The starting design is a nanobody that sits against a cysteine-rich CPCC protein from Bacillales, using all three CDR loops and some framework.

Target: MQNLCLVCGYGQLYEPPVDERGISSDEICPCCGFHYGLDDDDIRDGMNVYEKWREDWISGGCLWFSEGRKPPEDWNPVRQLQGASGSLSENKK

Starting nanobody: QVQLVESGGGLVQAEGSLRLSCLVSGDIPKLYRMGWYRQAPGKQREFVARILYSDTTFYADSVRGRFTISKDNSKKTLYLQMGSLQPEDTAVYYCRLDQSSDYWGQGTQVTVSS

Predicted structure:
């Protein structure tokens, strides 16, 4: 199974971003920079922190975040978002 | 090298106000994502406020309505306006920049006396 980033749709996280008990990993997504366990601790009222971070990442030009983990050779952020759009929308619920 | 330096902390009476600043030095053309965190003695560090590239803001419930985060890209500075301060707000406040790497300042002490 893919470990899919809930923000940007990057599919190769080392760990599931949130486990079955609802506990966030400590992983920083190398693609968008979202830090699970840190950037998701302000969620409230059905608040969609992942959607707001996604919008912000897109507005900044979909830049690859990490200096240490390189993007996949054929990485395309638009295609990544399009391929993941259904899954990202469902995680909102 | 990127450095974050907090200032503006100090001792203040309950119900008082303070404004924290965090100056970013180094080759950063535009501030990306920034935030404030705090750590009280004997407690874990906790989130206070965050501002994203688009100026979207987030606040911890404990400070919502009392604190305002903002940034000034021309001055490379992050701000936290703190109002209606209570003794429970006493902590070291840390500035964070999330930009290609995760950068933290060394902290500034805020002490709220009753």
């Amino acid at each position: 199974m893919q470990n899919l980033c809930l923000v940007c749709g990057y599919g190769q996280l080392y760990e599931p971003p949130v486990d079955e008990r609802g506990i966030s990993s400590d992983e920083i997504c190398p693609c968008c920079g979202f830090h699970y366990g840190l950037d998701d601790d302000d969620i409230r009222d059905g608040m969609n922190v992942y959607e707001k971070w996604r919008e912000d990442w897109i507005s900044g030009g979909c830049l690859w975040f990490s200096e240490g983990r390189k993007p996949p050779e054929d990485w395309n952020p638009v295609r990544q978002l399009q391929g993941a759009s259904g899954s990202l929308s469902e995680n909102k619920k | 090298q990127v450095q974050l330096v907090e200032s503006g902390g100090g001792l203040v009476q309950a119900e008082g106000s303070l404004r924290l600043s965090c100056l970013v030095s180094g080759d950063i053309p535009k501030l990306y994502r920034m935030g404030w965190y705090r750590q009280a003695p004997g407690k874990q560090r906790e989130f206070v406020a965050r501002i994203l590239y688009s100026d979207t803001t987030f606040y911890a419930d404990s400070v919502r309505g009392r604190f305002t985060i903002s940034k000034d890209n021309s001055k490379k500075t992050l701000y936290l306006q703190m109002g209606s301060l209570q003794p429970e707000d006493t902590a070291v406040y840390y500035c964070r920049l999330d930009q290609s790497s995760d950068y933290w300042g060394q902290g500034t002490q805020v002490t709220v006396s009753s």

Numbering is sequential along each chain, not by an antibody scheme. The binder's Arg33, in CDR1, forms a salt bridge with target Asp56, while its Arg50 and Arg96 pair with target Asp39. CDR2 lies along the target helix carrying Trp53 and Asp56, and CDR3 reaches a target loop at Phe65 and Glu67. All structures and binding effects here are model predictions, so experiments might show something different.

The first trial mutates the binder's arginine 33 to tyrosine and phenylalanine 58 to tyrosine, which is predicted to destabilize the complex. In the parent (the best design so far), Arg33 also hydrogen-bonds to the target backbone at Cys32, and Phe58 rests against target Asp42, Met47 and Lys52. The variant cannot be placed reliably, but losing a positive charge beside an acidic surface is a plausible cost.

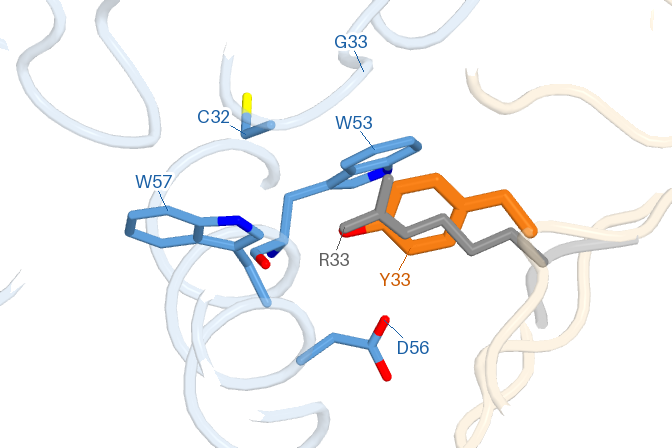
Arginine 33 to tyrosine, overlaid on the parent's pose near target Cys32, Trp53 and Asp56, with the old side chain gray, the new one orange and target residues blue. In every panel, a dashed line is a polar contact in that particular model; the text goes by what most predictions agree on, which may be fewer bonds.

Changing lysine 30 to glycine and glutamine 99 to serine is also predicted to destabilize the complex. Lys30 in CDR1 has no steady partner, and Gln99 in CDR3 only grazes target Phe65. These contacts don't explain the result, and the new pose is uncertain.

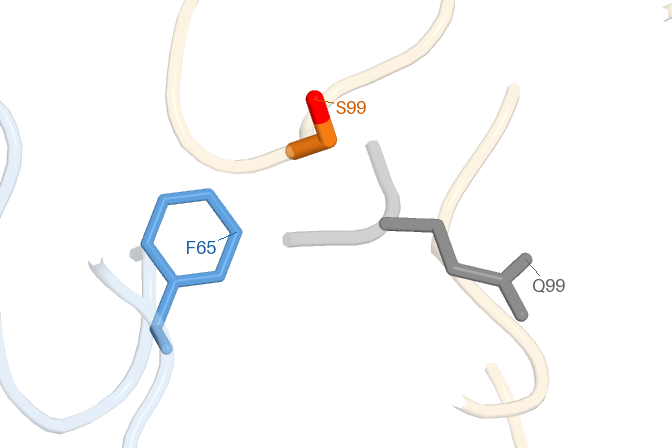
Glutamine 99 to serine, beside target Phe65.

Next come lysine 30 to tyrosine and tyrosine 53 to arginine, and the prediction is a less stable complex. The parent's Tyr53, in CDR2, lies against target Gly60 and bonds to target Asp56 through its backbone. A flat ring may cover glycine better than arginine does, though there is no dependable pose to check.

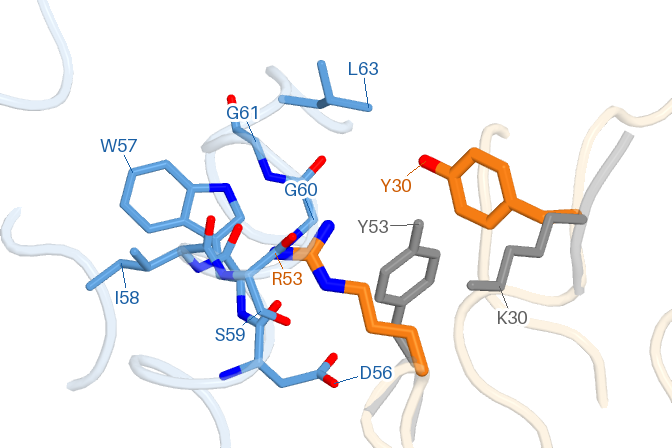
Tyrosine 53 to arginine and lysine 30 to tyrosine, overlaid on the parent's pose near target Asp56, Gly60 and Leu63.

Tyrosine 32 to tryptophan with arginine 96 to glutamine is predicted to destabilize the complex. Tyr32 in CDR1 only brushes target Trp57, whereas Arg96 in CDR3 meets target Leu38 and Asp39. The variant's placement is unresolved, but neutral glutamine cannot keep the salt bridge.

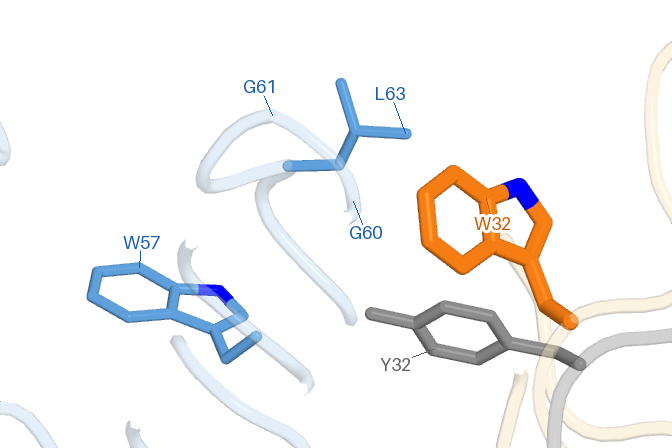
Tyrosine 32 to tryptophan, near target Trp57 and Leu63.

Pairing tyrosine 32 to tryptophan with aspartate 98 to tyrosine likewise lowers predicted stability. The binder's Asp98 touches target Phe65 and sits near target Asp39, so removing its charge could ease repulsion. The added bulk may outweigh that relief, although no clear pose emerges.

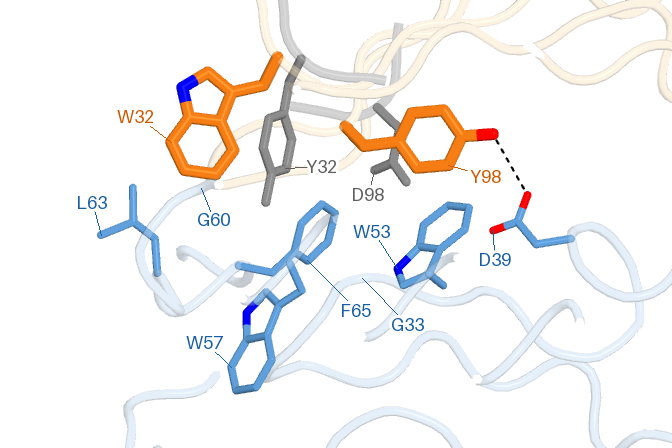
Aspartate 98 to tyrosine and tyrosine 32 to tryptophan, with target Asp39, Trp57 and Phe65.

When tyrosine 32 to tryptophan accompanies arginine 96 to histidine, the complex is again predicted to be destabilized. Histidine is short and mostly neutral, probably a poor partner for target Asp39. All three Trp32 variants lack a reliable pose, which casts suspicion on the tryptophan without isolating it.

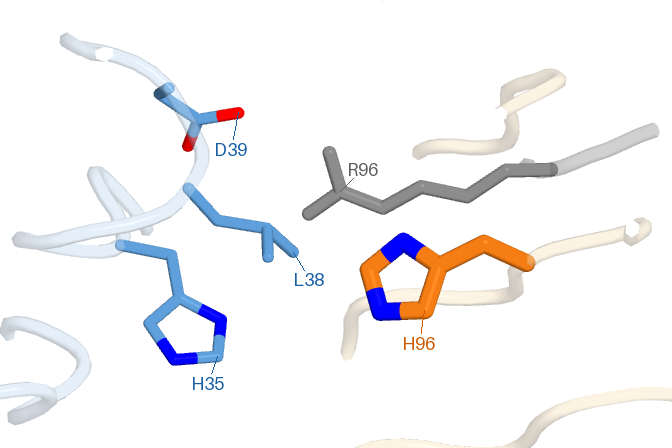
Arginine 96 to histidine, near target His35, Leu38 and Asp39.

Serine 54 to alanine with aspartate 55 to glycine, both in CDR2, is predicted to stabilize the complex. Ala54 gives up serine's side-chain hydrogen bond to target Asp56, keeps the backbone one, and nestles against target Asp56 and Ser59. Asp55 has no steady contact in the parent, but Gly55 adds a backbone bond to target Asp56. Removing a negative charge and freeing the turn may help the loop cup that carboxylate.

The pose also shifts. Binder Leu31 now meets target Leu63 and Phe65, and binder Tyr37 leaves target Leu38. The binder's Arg33 loses its Asp56 salt bridge and moves its hydrogen bond from target Cys32 to target Gly33. This variant becomes the parent.

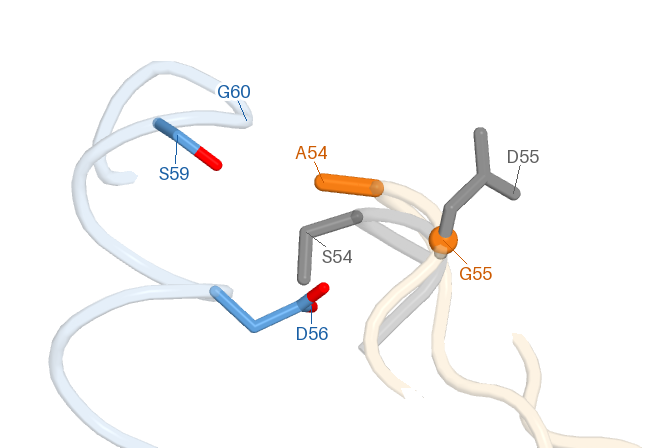
Serine 54 to alanine and aspartate 55 to glycine, with the old binder overlaid on the new pose near target Asp56, Ser59 and Gly60.

Mutating leucine 52 to tyrosine and tyrosine 53 to threonine is predicted to destabilize the complex severely. Leu52 fits against target Trp53 and Asp56, and Tyr53 covers target Gly60 and Leu63. With no trustworthy pose, crowding at 52 and lost coverage at 53 are only likely explanations.

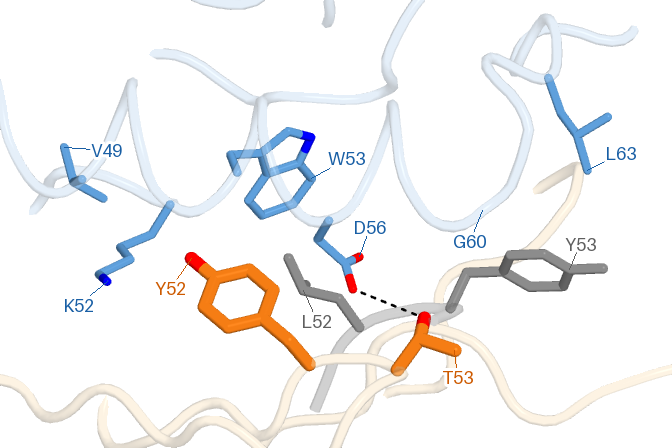
Leucine 52 to tyrosine and tyrosine 53 to threonine, near target Trp53, Asp56, Gly60 and Leu63.

Leucine 31 to phenylalanine with leucine 52 to isoleucine leaves predicted stability about unchanged. Both hydrophobic replacements keep their predecessors' partners. Binder Arg33 gains contact with target Asp39, while binder Gln99 loses a hydrogen bond to the backbone of target Phe65. The parent stays.

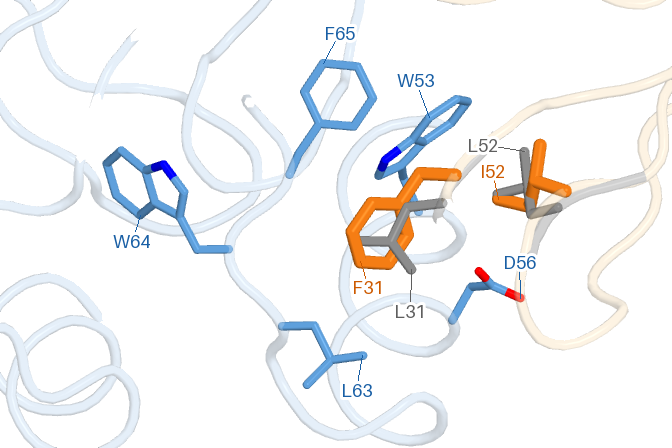
Leucine 31 to phenylalanine and leucine 52 to isoleucine, with target Trp53, Asp56, Leu63 and Phe65.

For leucine 52 to phenylalanine plus glutamine 99 to asparagine, the prediction is strong destabilization. The parent's Gln99 lies along target Phe65 and Glu67, which a shorter amide may not reach. The variant's geometry is uncertain, but a second poor result with a ring at 52 suggests limited room beside target Trp53.

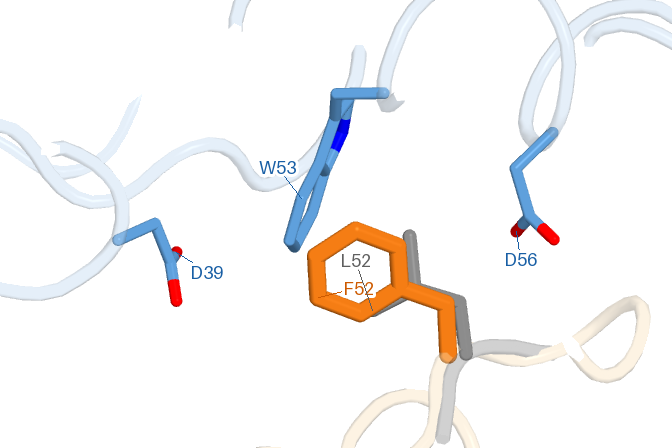
Leucine 52 to phenylalanine, near target Asp39, Trp53 and Asp56.

Glutamine 99 to asparagine, now with serine 100 to glycine, is predicted to stabilize the complex. Asn99 loses glutamine's hydrogen bond and only skims target Phe65, while position 100 trades a faint touch on target Glu67 for faint ones on Ile28 and Phe65. Those contacts hardly explain a gain, but binder Tyr53 recovers its backbone bond to target Asp56, so a more flexible CDR3 may let CDR2 settle. Both mutations carry forward, and Phe52 looks the likelier culprit in the previous trial.

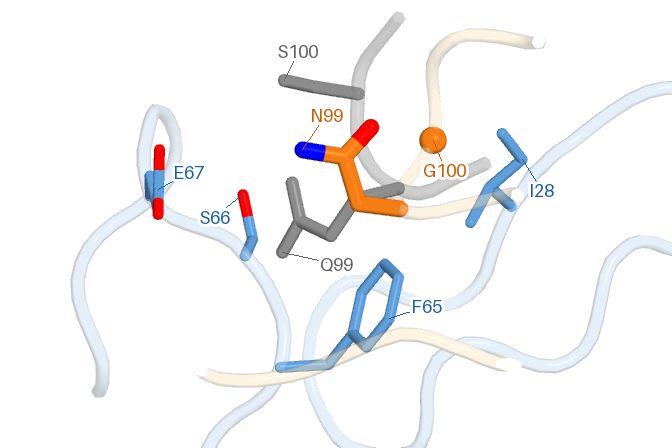
Glutamine 99 to asparagine and serine 100 to glycine, near target Ile28, Phe65 and Glu67.

Combining leucine 31 to isoleucine with tyrosine 53 to arginine is predicted to destabilize the complex greatly. Ile31 still meets target Leu63 and Phe65. Arg53 keeps its contacts with target Asp56 and Leu63, but hydrogen-bonds to the Gly60 backbone instead of lying against it, and binder Arg64 leaves target Asp45. Losing the ring may matter, though such modest changes don't account for so large a drop.

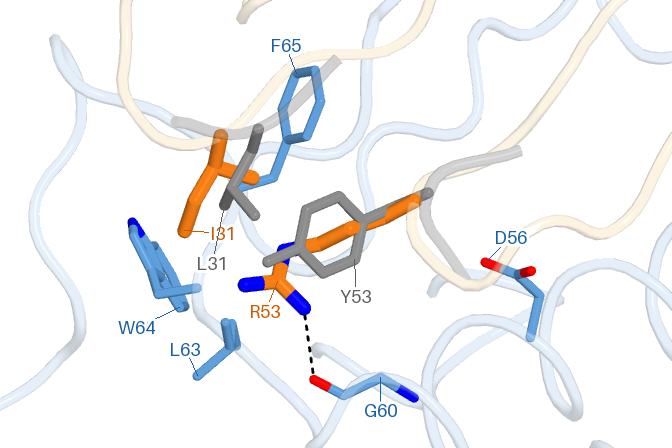
Tyrosine 53 to arginine and leucine 31 to isoleucine, with target Asp56, Gly60, Leu63 and Phe65.

Leucine 52 to methionine with glycine 55 to aspartate brings a large predicted destabilization. No convincing pose results. Restoring an acid where the binder's backbone grips target Asp56 probably causes repulsion, and flexible methionine may also fit target Trp53 less well than leucine.

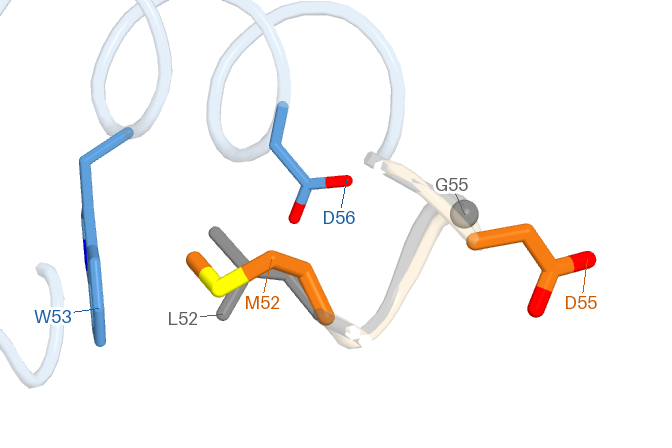
Leucine 52 to methionine and glycine 55 to aspartate, beside target Trp53 and Asp56.

The next trial, alanine 54 to glycine and aspartate 98 to asparagine, is predicted to destabilize the complex sharply. Asp98 by now only grazes target Leu38, whereas Ala54 presses on target Asp56 and Ser59. Glycine removes that methyl and might make the turn too floppy, but the new contacts cannot be established.

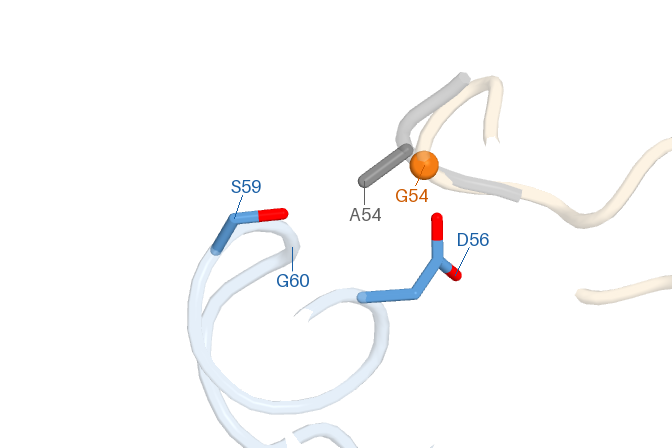
Alanine 54 to glycine, near target Asp56, Ser59 and Gly60.

Changing arginine 50 to isoleucine and asparagine 99 to serine is predicted to stabilize the complex. Position 50 in CDR2 exchanges a salt bridge with target Asp39 for hydrophobic contact with target Ile43, while Ser99, like asparagine, just brushes target Phe65. In the framework, Phe47 gains contact with target Ile43 and Tyr37 hydrogen-bonds to target Asp42. Binder Thr56 and Thr57 let go of target Lys52, and binder Arg64 leaves target Asp45. The nonpolar cluster around Ile43 plausibly outweighs these losses, although neither mutation is tested alone. Both enter the parent.

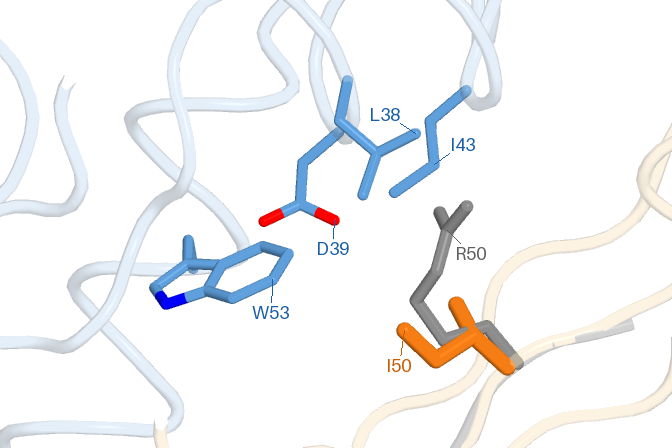
Arginine 50 to isoleucine, with target Leu38, Asp39, Ile43 and Trp53.

Arginine 96 to glutamate with glycine 100 to asparagine is predicted to destabilize the complex heavily. Arg96 has only a light touch on target Leu38 in this parent, and Glu96 finds no steady partner. Asn100 leans on target Glu67 instead of skimming Ile28 and Phe65. Charge reversal near an acidic surface, or lost glycine flexibility, could be responsible.

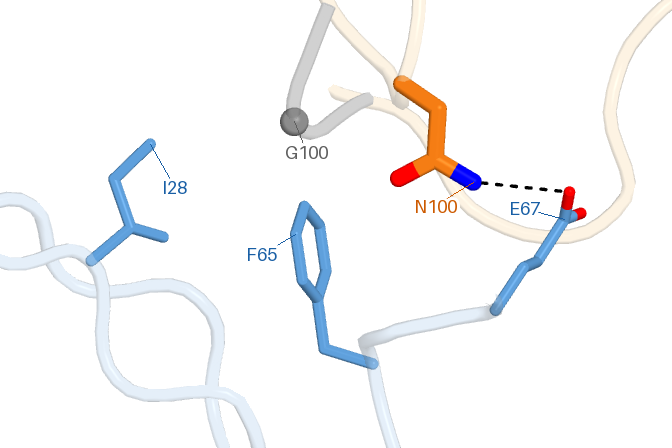
Glycine 100 to asparagine, near target Ile28, Phe65 and Glu67.

The best design overall carries arginine 50 to isoleucine, serine 54 to alanine, aspartate 55 to glycine, glutamine 99 to serine and serine 100 to glycine. Its complex is confidently modelled and predicted to be far more stable than the starting one.

Final nanobody: QVQLVESGGGLVQAEGSLRLSCLVSGDIPKLYRMGWYRQAPGKQREFVAIILYAGTTFYADSVRGRFTISKDNSKKTLYLQMGSLQPEDTAVYYCRLDSGSDYWGQGTQVTVSS

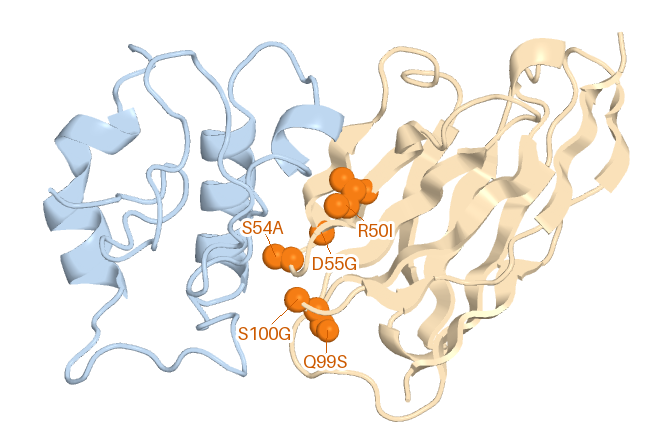
The whole final complex, with the target pale blue, the binder pale orange and side chains that differ from the start as orange spheres.

For this target, the predictions favor a CDR2 turn whose backbone, from binder Tyr53 through Thr56, hydrogen-bonds to target Asp56, with alanine at 54 and glycine at 55. Around it they favor nonpolar packing: leucine or isoleucine at 52 against target Trp53, tyrosine at 53 over target Gly60 and Leu63, and leucine or phenylalanine at 31 against target Leu63 and Phe65. Binder Phe47, Ile50 and Phe58 surround target Ile43, while binder Arg33 and Tyr37 supply polar partners for target Asp39 and Asp42. CDR3 makes little contact and does well with small residues at 99 and 100.

The predictions argue against aromatic rings at binder position 52, arginine or threonine at 53, tryptophan at 32, and acids at 55 or 96. Since every trial pairs two mutations, each of these preferences remains an inference.